# A minibinder for ribosomal protein eL30

The binder covers a patch of loops and short helical stretches on eL30, a protein of the large ribosomal subunit, here from Methanosarcinales. This surface mixes exposed backbone and small polar side chains with nonpolar ones, including proline, valine and phenylalanine.

Target sequence: MEIDLNKALRKTIRSGKVLIGSNTCLDVVKNNNDLTVVLAANCPAHIRSQIHDSGVPIIEYKGMSVDLGTACGKPFTIATMAIIDPGDSNIMKIFDPEEKEETKEDELLSEEVPGELEG

Starting binder, 94 residues: GLSPKEMTKIANKVAKDVLKDEGVKDLEAEVKVARTDDPKANEDNFFDNKKNVAPSKEAIKIRRKIHKKIYKVLGLSEKDPYSRFIGILVKKKQ

Predicted starting complex, target first:
């Protein structure tokens, strides 16, 4: 089962806590291991290497930095971001055993209740 | 080939042309280009403004068009393992 990473990222932004930017992420992983880093496909190699060396969980985003920035609803492209608190999202399920990758999730559709709060 | 500075200059011209072609007058774009294997590449230094600003649907659409045209103009491919790191900021004019 493969989660819809873009929807999960958007929910993480809305309900959780993230830090954006390669320097910010490099700084925070030096002092904290209680986070997950998302890397865009075109994240520079030296940044990717340092994040990998920190030992934190890594989500390899298949899209480019423009796609990651769009997924997060930001006016700029994002090469690297850190998830401090996933909030209400299911984003951390991407690390679950592969048995879940073959099943579609309909739960995200129920999160799209029209007109309830977001007009 | 072209240096990151030369590519940045070209990319910013592409961004301005896209804005003009779409008739968008209330947005501005800033583009920075670096090689993905450049040890000094760091998107945090691309833009001074890290404020959390929610982009409009128009800004998102324009950023995707700018990105696509920059790749075409610079001869880049998403399948190229040495694709450039391209930082694009699209926001309301100051």

At the start, a binder loop spanning T36 to D44 lies across two target segments, G21 to T24 and N42 to H46. The binder's second helix faces target V66, D67 and T70, and its second strand pairs with the backbone of target P75 and T77. All structures and effects on binding described here are computed, not measured. Each candidate is made by substitution in the running best binder and compared with it.

Candidate 1. The substitution is Y to V at position 71, in the second helix, where tyrosine only grazes target N42 and M64. The calculation disfavors it. No reliable placement of the binder emerges, so valine's contacts are unknown, and the faint original ones do little to explain the result.

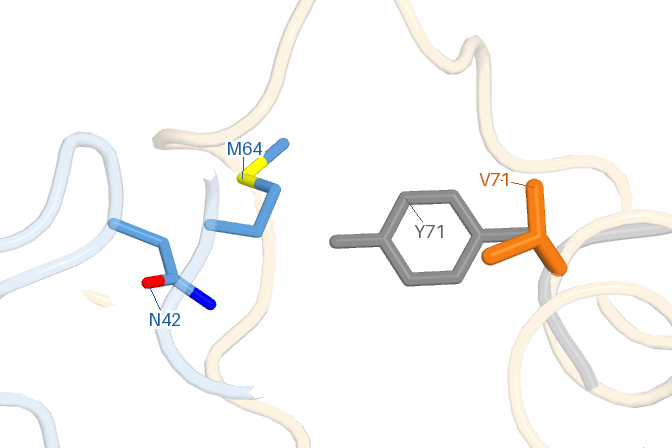
Y to V at position 71 near target N42 and M64, with the old side chain gray, the new one orange and target residues blue. In every panel, a dashed line is a polar contact in that particular model; only those that persist from model to model count as bonds in the text.

Candidate 2. Two loop substitutions come together: T to K at position 36 and P to Q at position 55. Binder T36 rests against target N42 and shares a backbone hydrogen bond with target A45, while binder P55 lies on target G73, K74 and P75. The pair is predicted to diminish binding. The resulting complex is too uncertain to read, and neither change can be blamed alone.

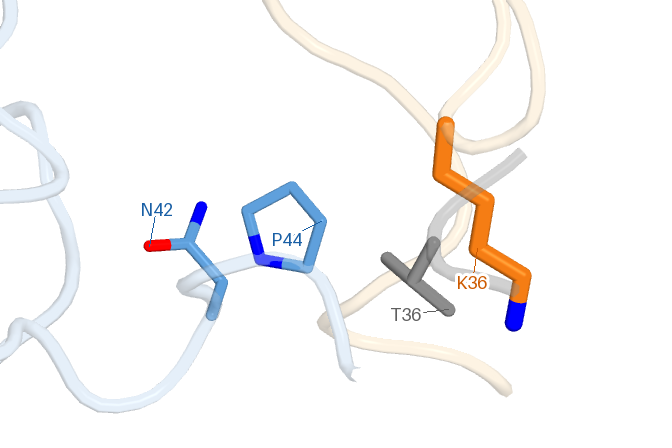
T to K at position 36, with target N42 and P44.

Candidate 3. D to L at position 38 replaces a loop residue whose backbone hydrogen-bonds to target H46. Predicted binding stays about level, and the starting design is retained. Leucine finds no lasting partner, and binder E43 loses contact with target G21 and T80, suggesting that these particular interactions are dispensable.

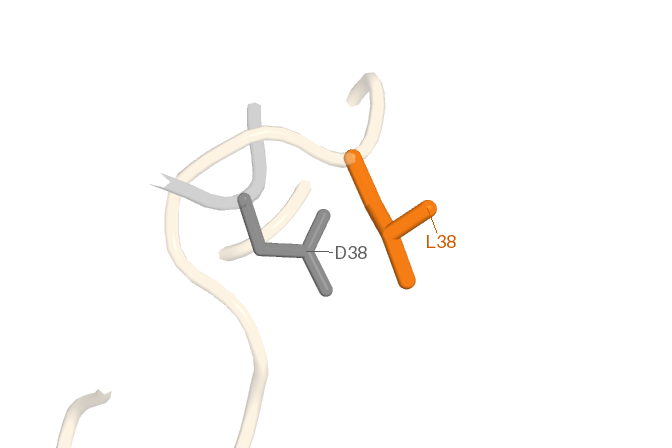
D to L at position 38, with no target residue near enough to draw.

Candidate 4. Y to H at position 82 is paired with R to Y at position 84. Binder Y82, in a loop, has no stable contact with the target, and binder R84, on the second strand, just brushes target N42. The modelled interface improves, and both substitutions are carried forward. The histidine sits against target A41, the new tyrosine's backbone hydrogen-bonds to target N42, and binder R63 gains a bond to the backbone of target F76. This edge of the binder may be seated more closely, though the credit cannot be divided.

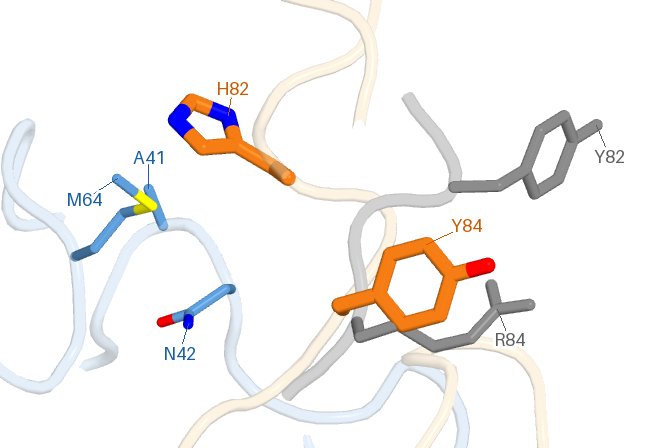
Y to H at position 82 and R to Y at position 84, with target A41, N42 and M64.

Candidate 5. On the second strand, F to Q at position 85 replaces a ring lying against target P44, S65 and A79. The calculation shows no clear preference, so phenylalanine stays. The binder shifts, leaving glutamine at the fringe of target S22 and N23, and binder T36 and P39 lose their contacts with target N42, A45 and H46. The contacts do not explain why this costs so little.

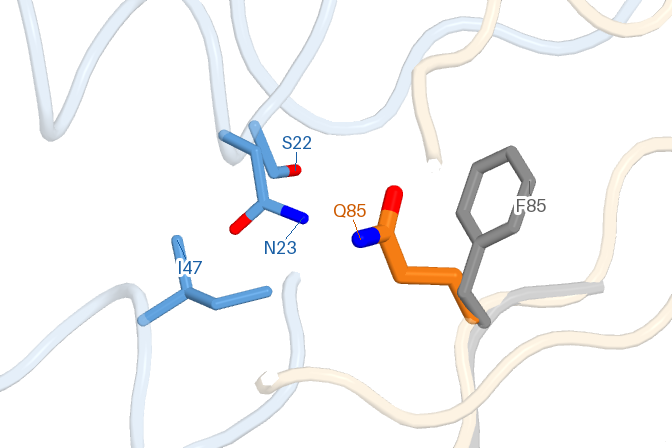
F to Q at position 85, with target S22, N23 and I47.

Candidate 6. In the second helix, R to M at position 63 replaces an arginine that touches target V66 and hydrogen-bonds to target T70 and the backbone of target K74, P75 and F76. The substitution is predicted to boost binding and joins the running best. Methionine nestles among target V66, T70, P75 and F76, and the binder shifts, moving its T36 onto target P44 and H46. A flexible, nonpolar side chain probably suits this largely hydrophobic patch because it fills the space without burying a charge.

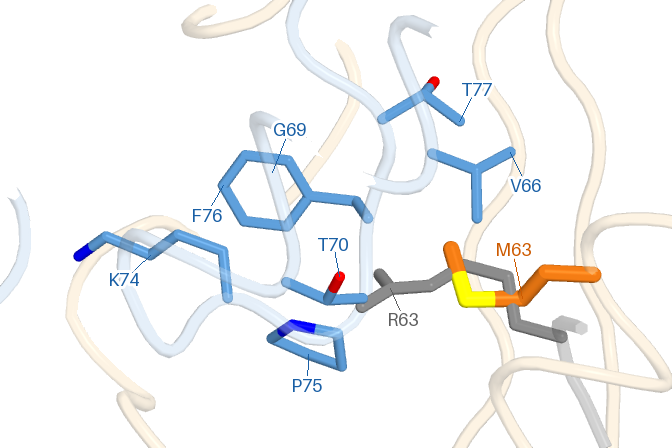
R to M at position 63, with target V66, T70, P75 and F76 among the residues drawn.

Candidate 7. I to R at position 86 changes a second-strand residue in marginal contact with target T77. The modelled interface deteriorates sharply. Arginine reaches target F76, but the binder moves and its T36 leaves target P44 and H46. Isoleucine's branched, nonpolar side chain may support the strand in a way that a long, charged one cannot.

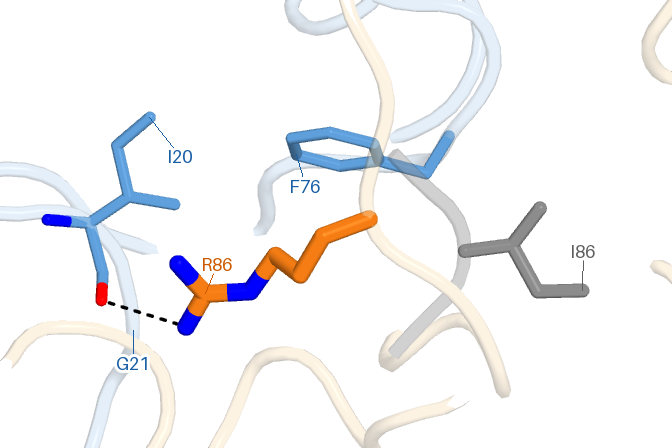
I to R at position 86, with target I20, G21 and F76.

Candidate 8. A to Q at position 54 lengthens a loop residue that sits against target G73. This is disfavored by the calculation. Glutamine trades that contact for a hydrogen bond to target R10. Such a bond must compete with water and may be worth less than alanine's close fit.

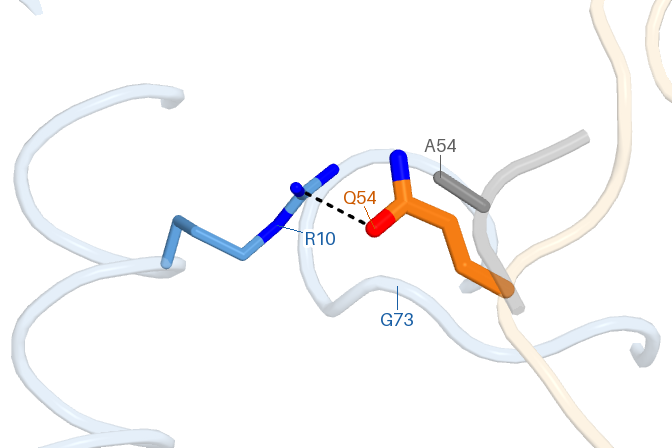
A to Q at position 54, with target R10 and G73.

Candidate 9. The substitution is T to R at position 36, where threonine now touches target P44 and H46 and hydrogen-bonds to the latter. Predicted binding diminishes. Arginine still lies against target H46 but loses the hydrogen bond and the proline contact, which suggests that a compact side chain fits better here.

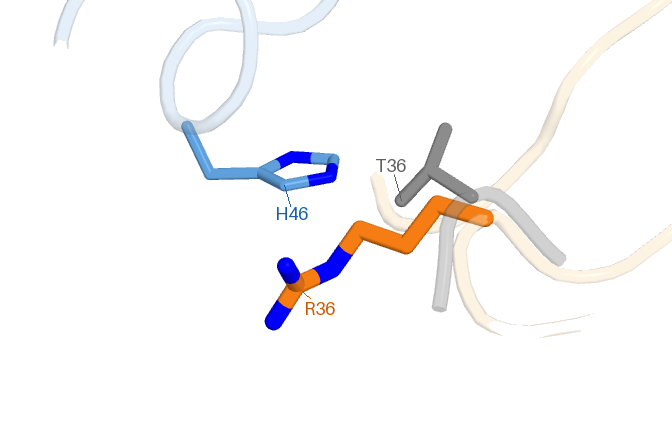
T to R at position 36, with target H46.

Candidate 10. N to D at position 45 puts a negative charge on a loop residue with no persistent target contact. The calculation strongly favors it, and it becomes part of the running best. Aspartate has no steady partner either, but the binder shifts: its T36 returns from target P44 and H46 to target N42 and A45, and its P39 backbone again bonds to target H46. The effect seems indirect, perhaps through loop shape or longer-range electrostatics. The restored contacts are unlikely to explain it all, since candidate 5 lost them at little cost.

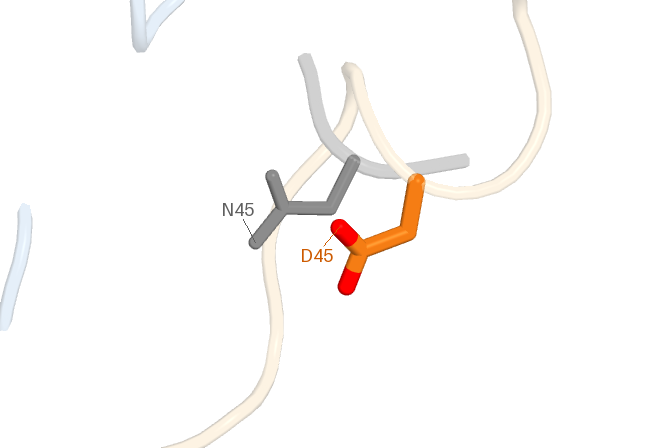
N to D at position 45, with no target residue within drawing range.

Candidate 11. T to V at position 36 swaps a hydroxyl for a methyl group on the residue that meets target N42 and pairs with the backbone of target A45. Predicted binding is essentially unchanged, and threonine is kept. Valine preserves both interactions and adds nonpolar contact with target P44 and A45. The small, branched shape appears to matter more than the hydroxyl.

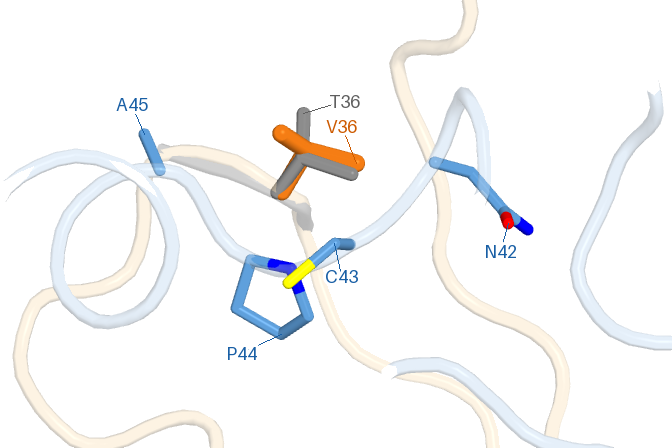
T to V at position 36, with target N42, C43, P44 and A45.

Candidate 12. K to D at position 40 reverses the charge of a loop residue that skims target H46. The calculation rates the two designs alike, so the running best stands. Aspartate is just as peripheral as lysine, which probably explains why charge matters little at this position.

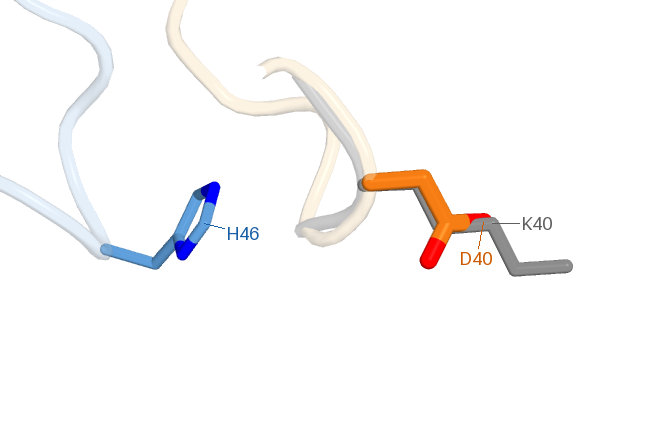
K to D at position 40, with target H46.

Candidate 13. In the second helix, H to L at position 67 replaces a ring resting on target M64 and V66. The modelled interface deteriorates. Leucine keeps only the contact with target V66, while binder E43 gains target I78 and loses target G21. Although the neighbors are nonpolar, histidine's shape may fit them better than leucine's.

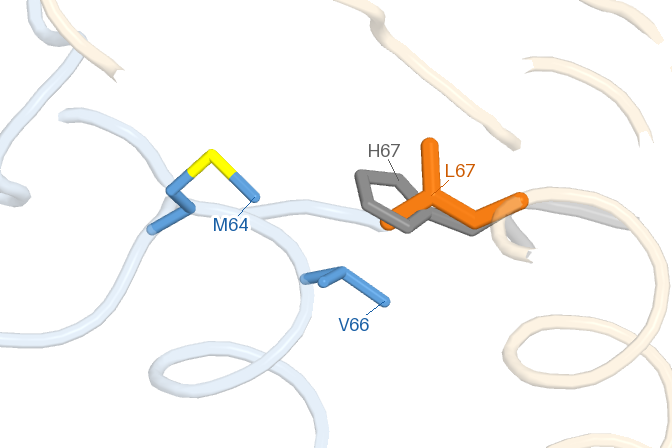
H to L at position 67, with target M64 and V66.

Candidate 14. T to P at position 36 accompanies D to N at position 44. Binder T36 engages target N42 and A45, while binder D44 touches target G21 and N23 and hydrogen-bonds to the backbone of target S22 and N23. Together the substitutions are predicted to diminish binding. Proline, which has no backbone NH, loses the bond to target A45. Asparagine holds only target G21 and S22, and binder E43 loses its bond to the target S22 side chain, though binder D45 gains one to target N23. Either substitution could be responsible.

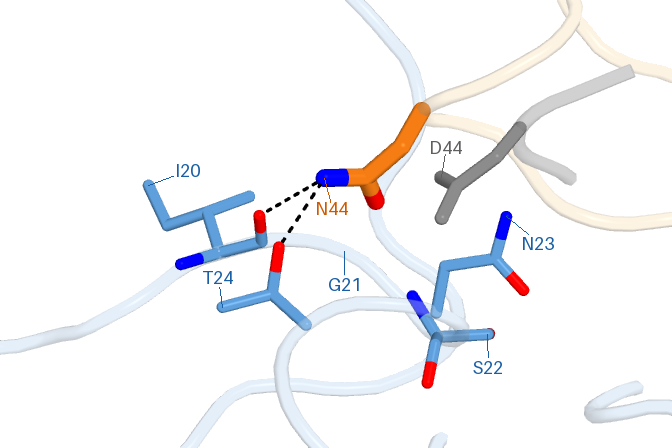
D to N at position 44, with target I20 through T24.

Candidate 15. The substitutions are N to I at position 42 and I to P at position 60. Binder N42, in the loop, hydrogen-bonds to target N23, and binder I60, in the second helix, covers target T70, G73, K74 and P75. The calculation disfavors the combination. The new isoleucine touches target S22 and N23 without a hydrogen bond, proline reaches only target G73 and K74, and binder R64 loses its bond to target T70. Proline may also strain the helix, but the two effects cannot be separated.

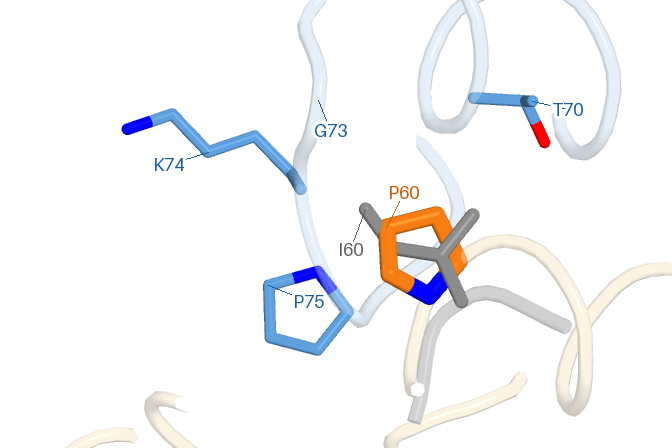
I to P at position 60, with target T70, G73, K74 and P75.

Candidate 16. T to Y at position 36 places an aromatic ring where threonine meets target N42 and the backbone of target A45. The result is a deterioration of the modelled interface. Tyrosine spreads over target P44, H46 and I47, but the binder shifts, losing the bond to target A45 and those from its own P39 and A41 to target H46. The ring's bulk probably displaces the loop.

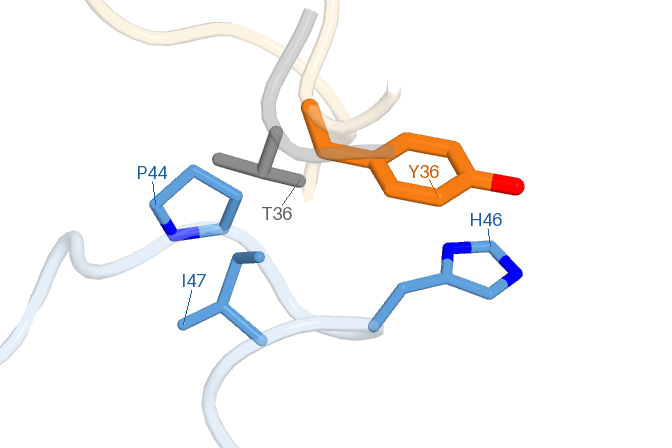
T to Y at position 36, with target P44, H46 and I47.

Candidate 17. L to G at position 89 removes a second-strand side chain that leans on target F76. Computed binding hardly moves, and leucine is retained. Glycine makes only glancing contact with target P75 and F76, while binder M63 gains target T77. The backbone bonds on either side, from binder I88 and V90, may be enough to hold the strand.

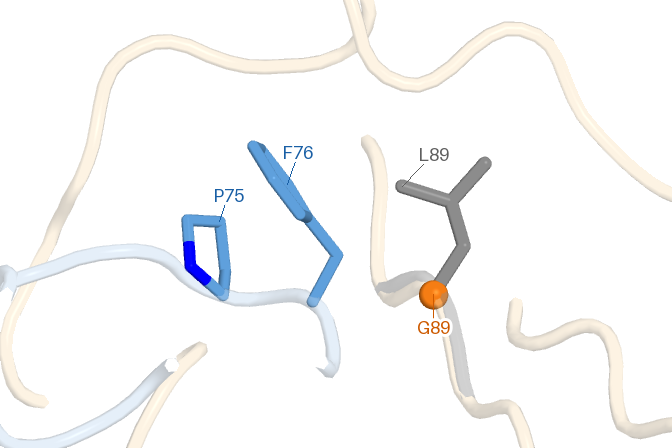
L to G at position 89, with target P75 and F76.

Candidate 18. E to Q at position 43 and D to N at position 44 turn adjacent loop acids into amides. Binder E43 hydrogen-bonds to the target S22 side chain and the backbone of target S22, A79 and T80; binder D44 bonds to the backbone of target S22 and N23. The pair is predicted to diminish binding greatly. Both amides lose these bonds, and the binder shifts, breaking contacts at its T36 and P39. Carboxylates probably suit this site because the start of a helix, here target S22, offers free NH groups and partial positive charge. Neither substitution is tested alone.

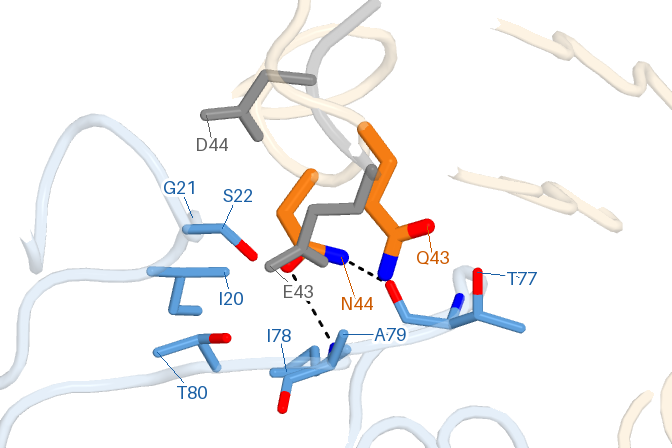
E to Q at position 43 and D to N at position 44, with target I20 through S22 and T77 through T80.

Candidate 19. H to W at position 67 comes with G to K at position 87. Binder H67 contacts target M64 and V66, and binder G87, on the second strand, lightly brushes target T77. This candidate is disfavored by the calculation. Tryptophan keeps histidine's partners and adds target T77, lysine stays marginal, and binder F85 loses target S65. Crowding is possible, but the contacts do not identify a clear cause.

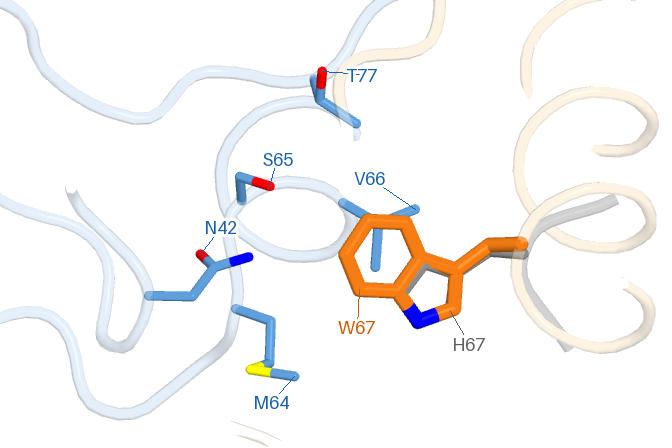
H to W at position 67, with target N42, M64, S65, V66 and T77.

The best design overall is candidate 10, which the calculation strongly favors over the start. It carries N to D at position 45, R to M at position 63, Y to H at position 82 and R to Y at position 84.

Final binder: GLSPKEMTKIANKVAKDVLKDEGVKDLEAEVKVARTDDPKANEDDFFDNKKNVAPSKEAIKIMRKIHKKIYKVLGLSEKDPHSYFIGILVKKKQ

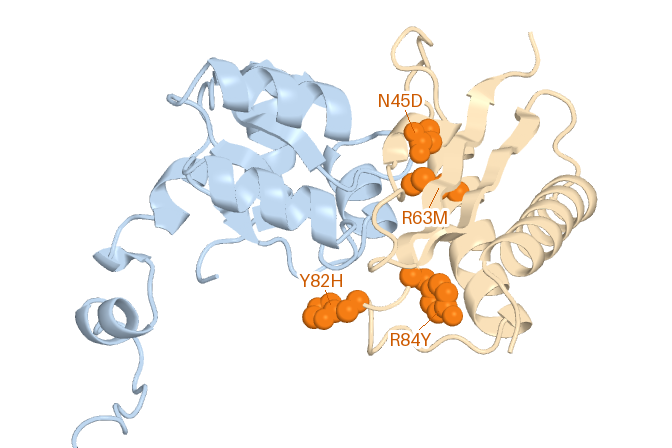
The final complex, with the target pale blue, the binder pale orange and the side chains that differ from the start as orange spheres.

Against this target, the predictions favor an acidic binder loop, with E43 and D44 bonding to the backbone around target S22 and N23, and D45 apparently helping indirectly. Binder position 36 does best with a small, branched residue, threonine or valine, that pairs with the backbone of target A45. On the second helix, the predictions prefer methionine to arginine at position 63, facing target V66, P75 and F76, and histidine to leucine at position 67. Binder H82 and Y84 are favored as a pair beside target A41 and N42, and binder I88 and V90 supply backbone pairing with target T77 and P75. Binder positions 38, 40, 85 and 89 each tolerate the one replacement tried.

The predictions argue against long or bulky residues at binder position 36, glutamine at 54, valine at 71 and, on evidence from paired substitutions only, proline at 36 or 60. Above all, they favor avoiding arginine at position 86 and the joint loss of the negative charges at 43 and 44.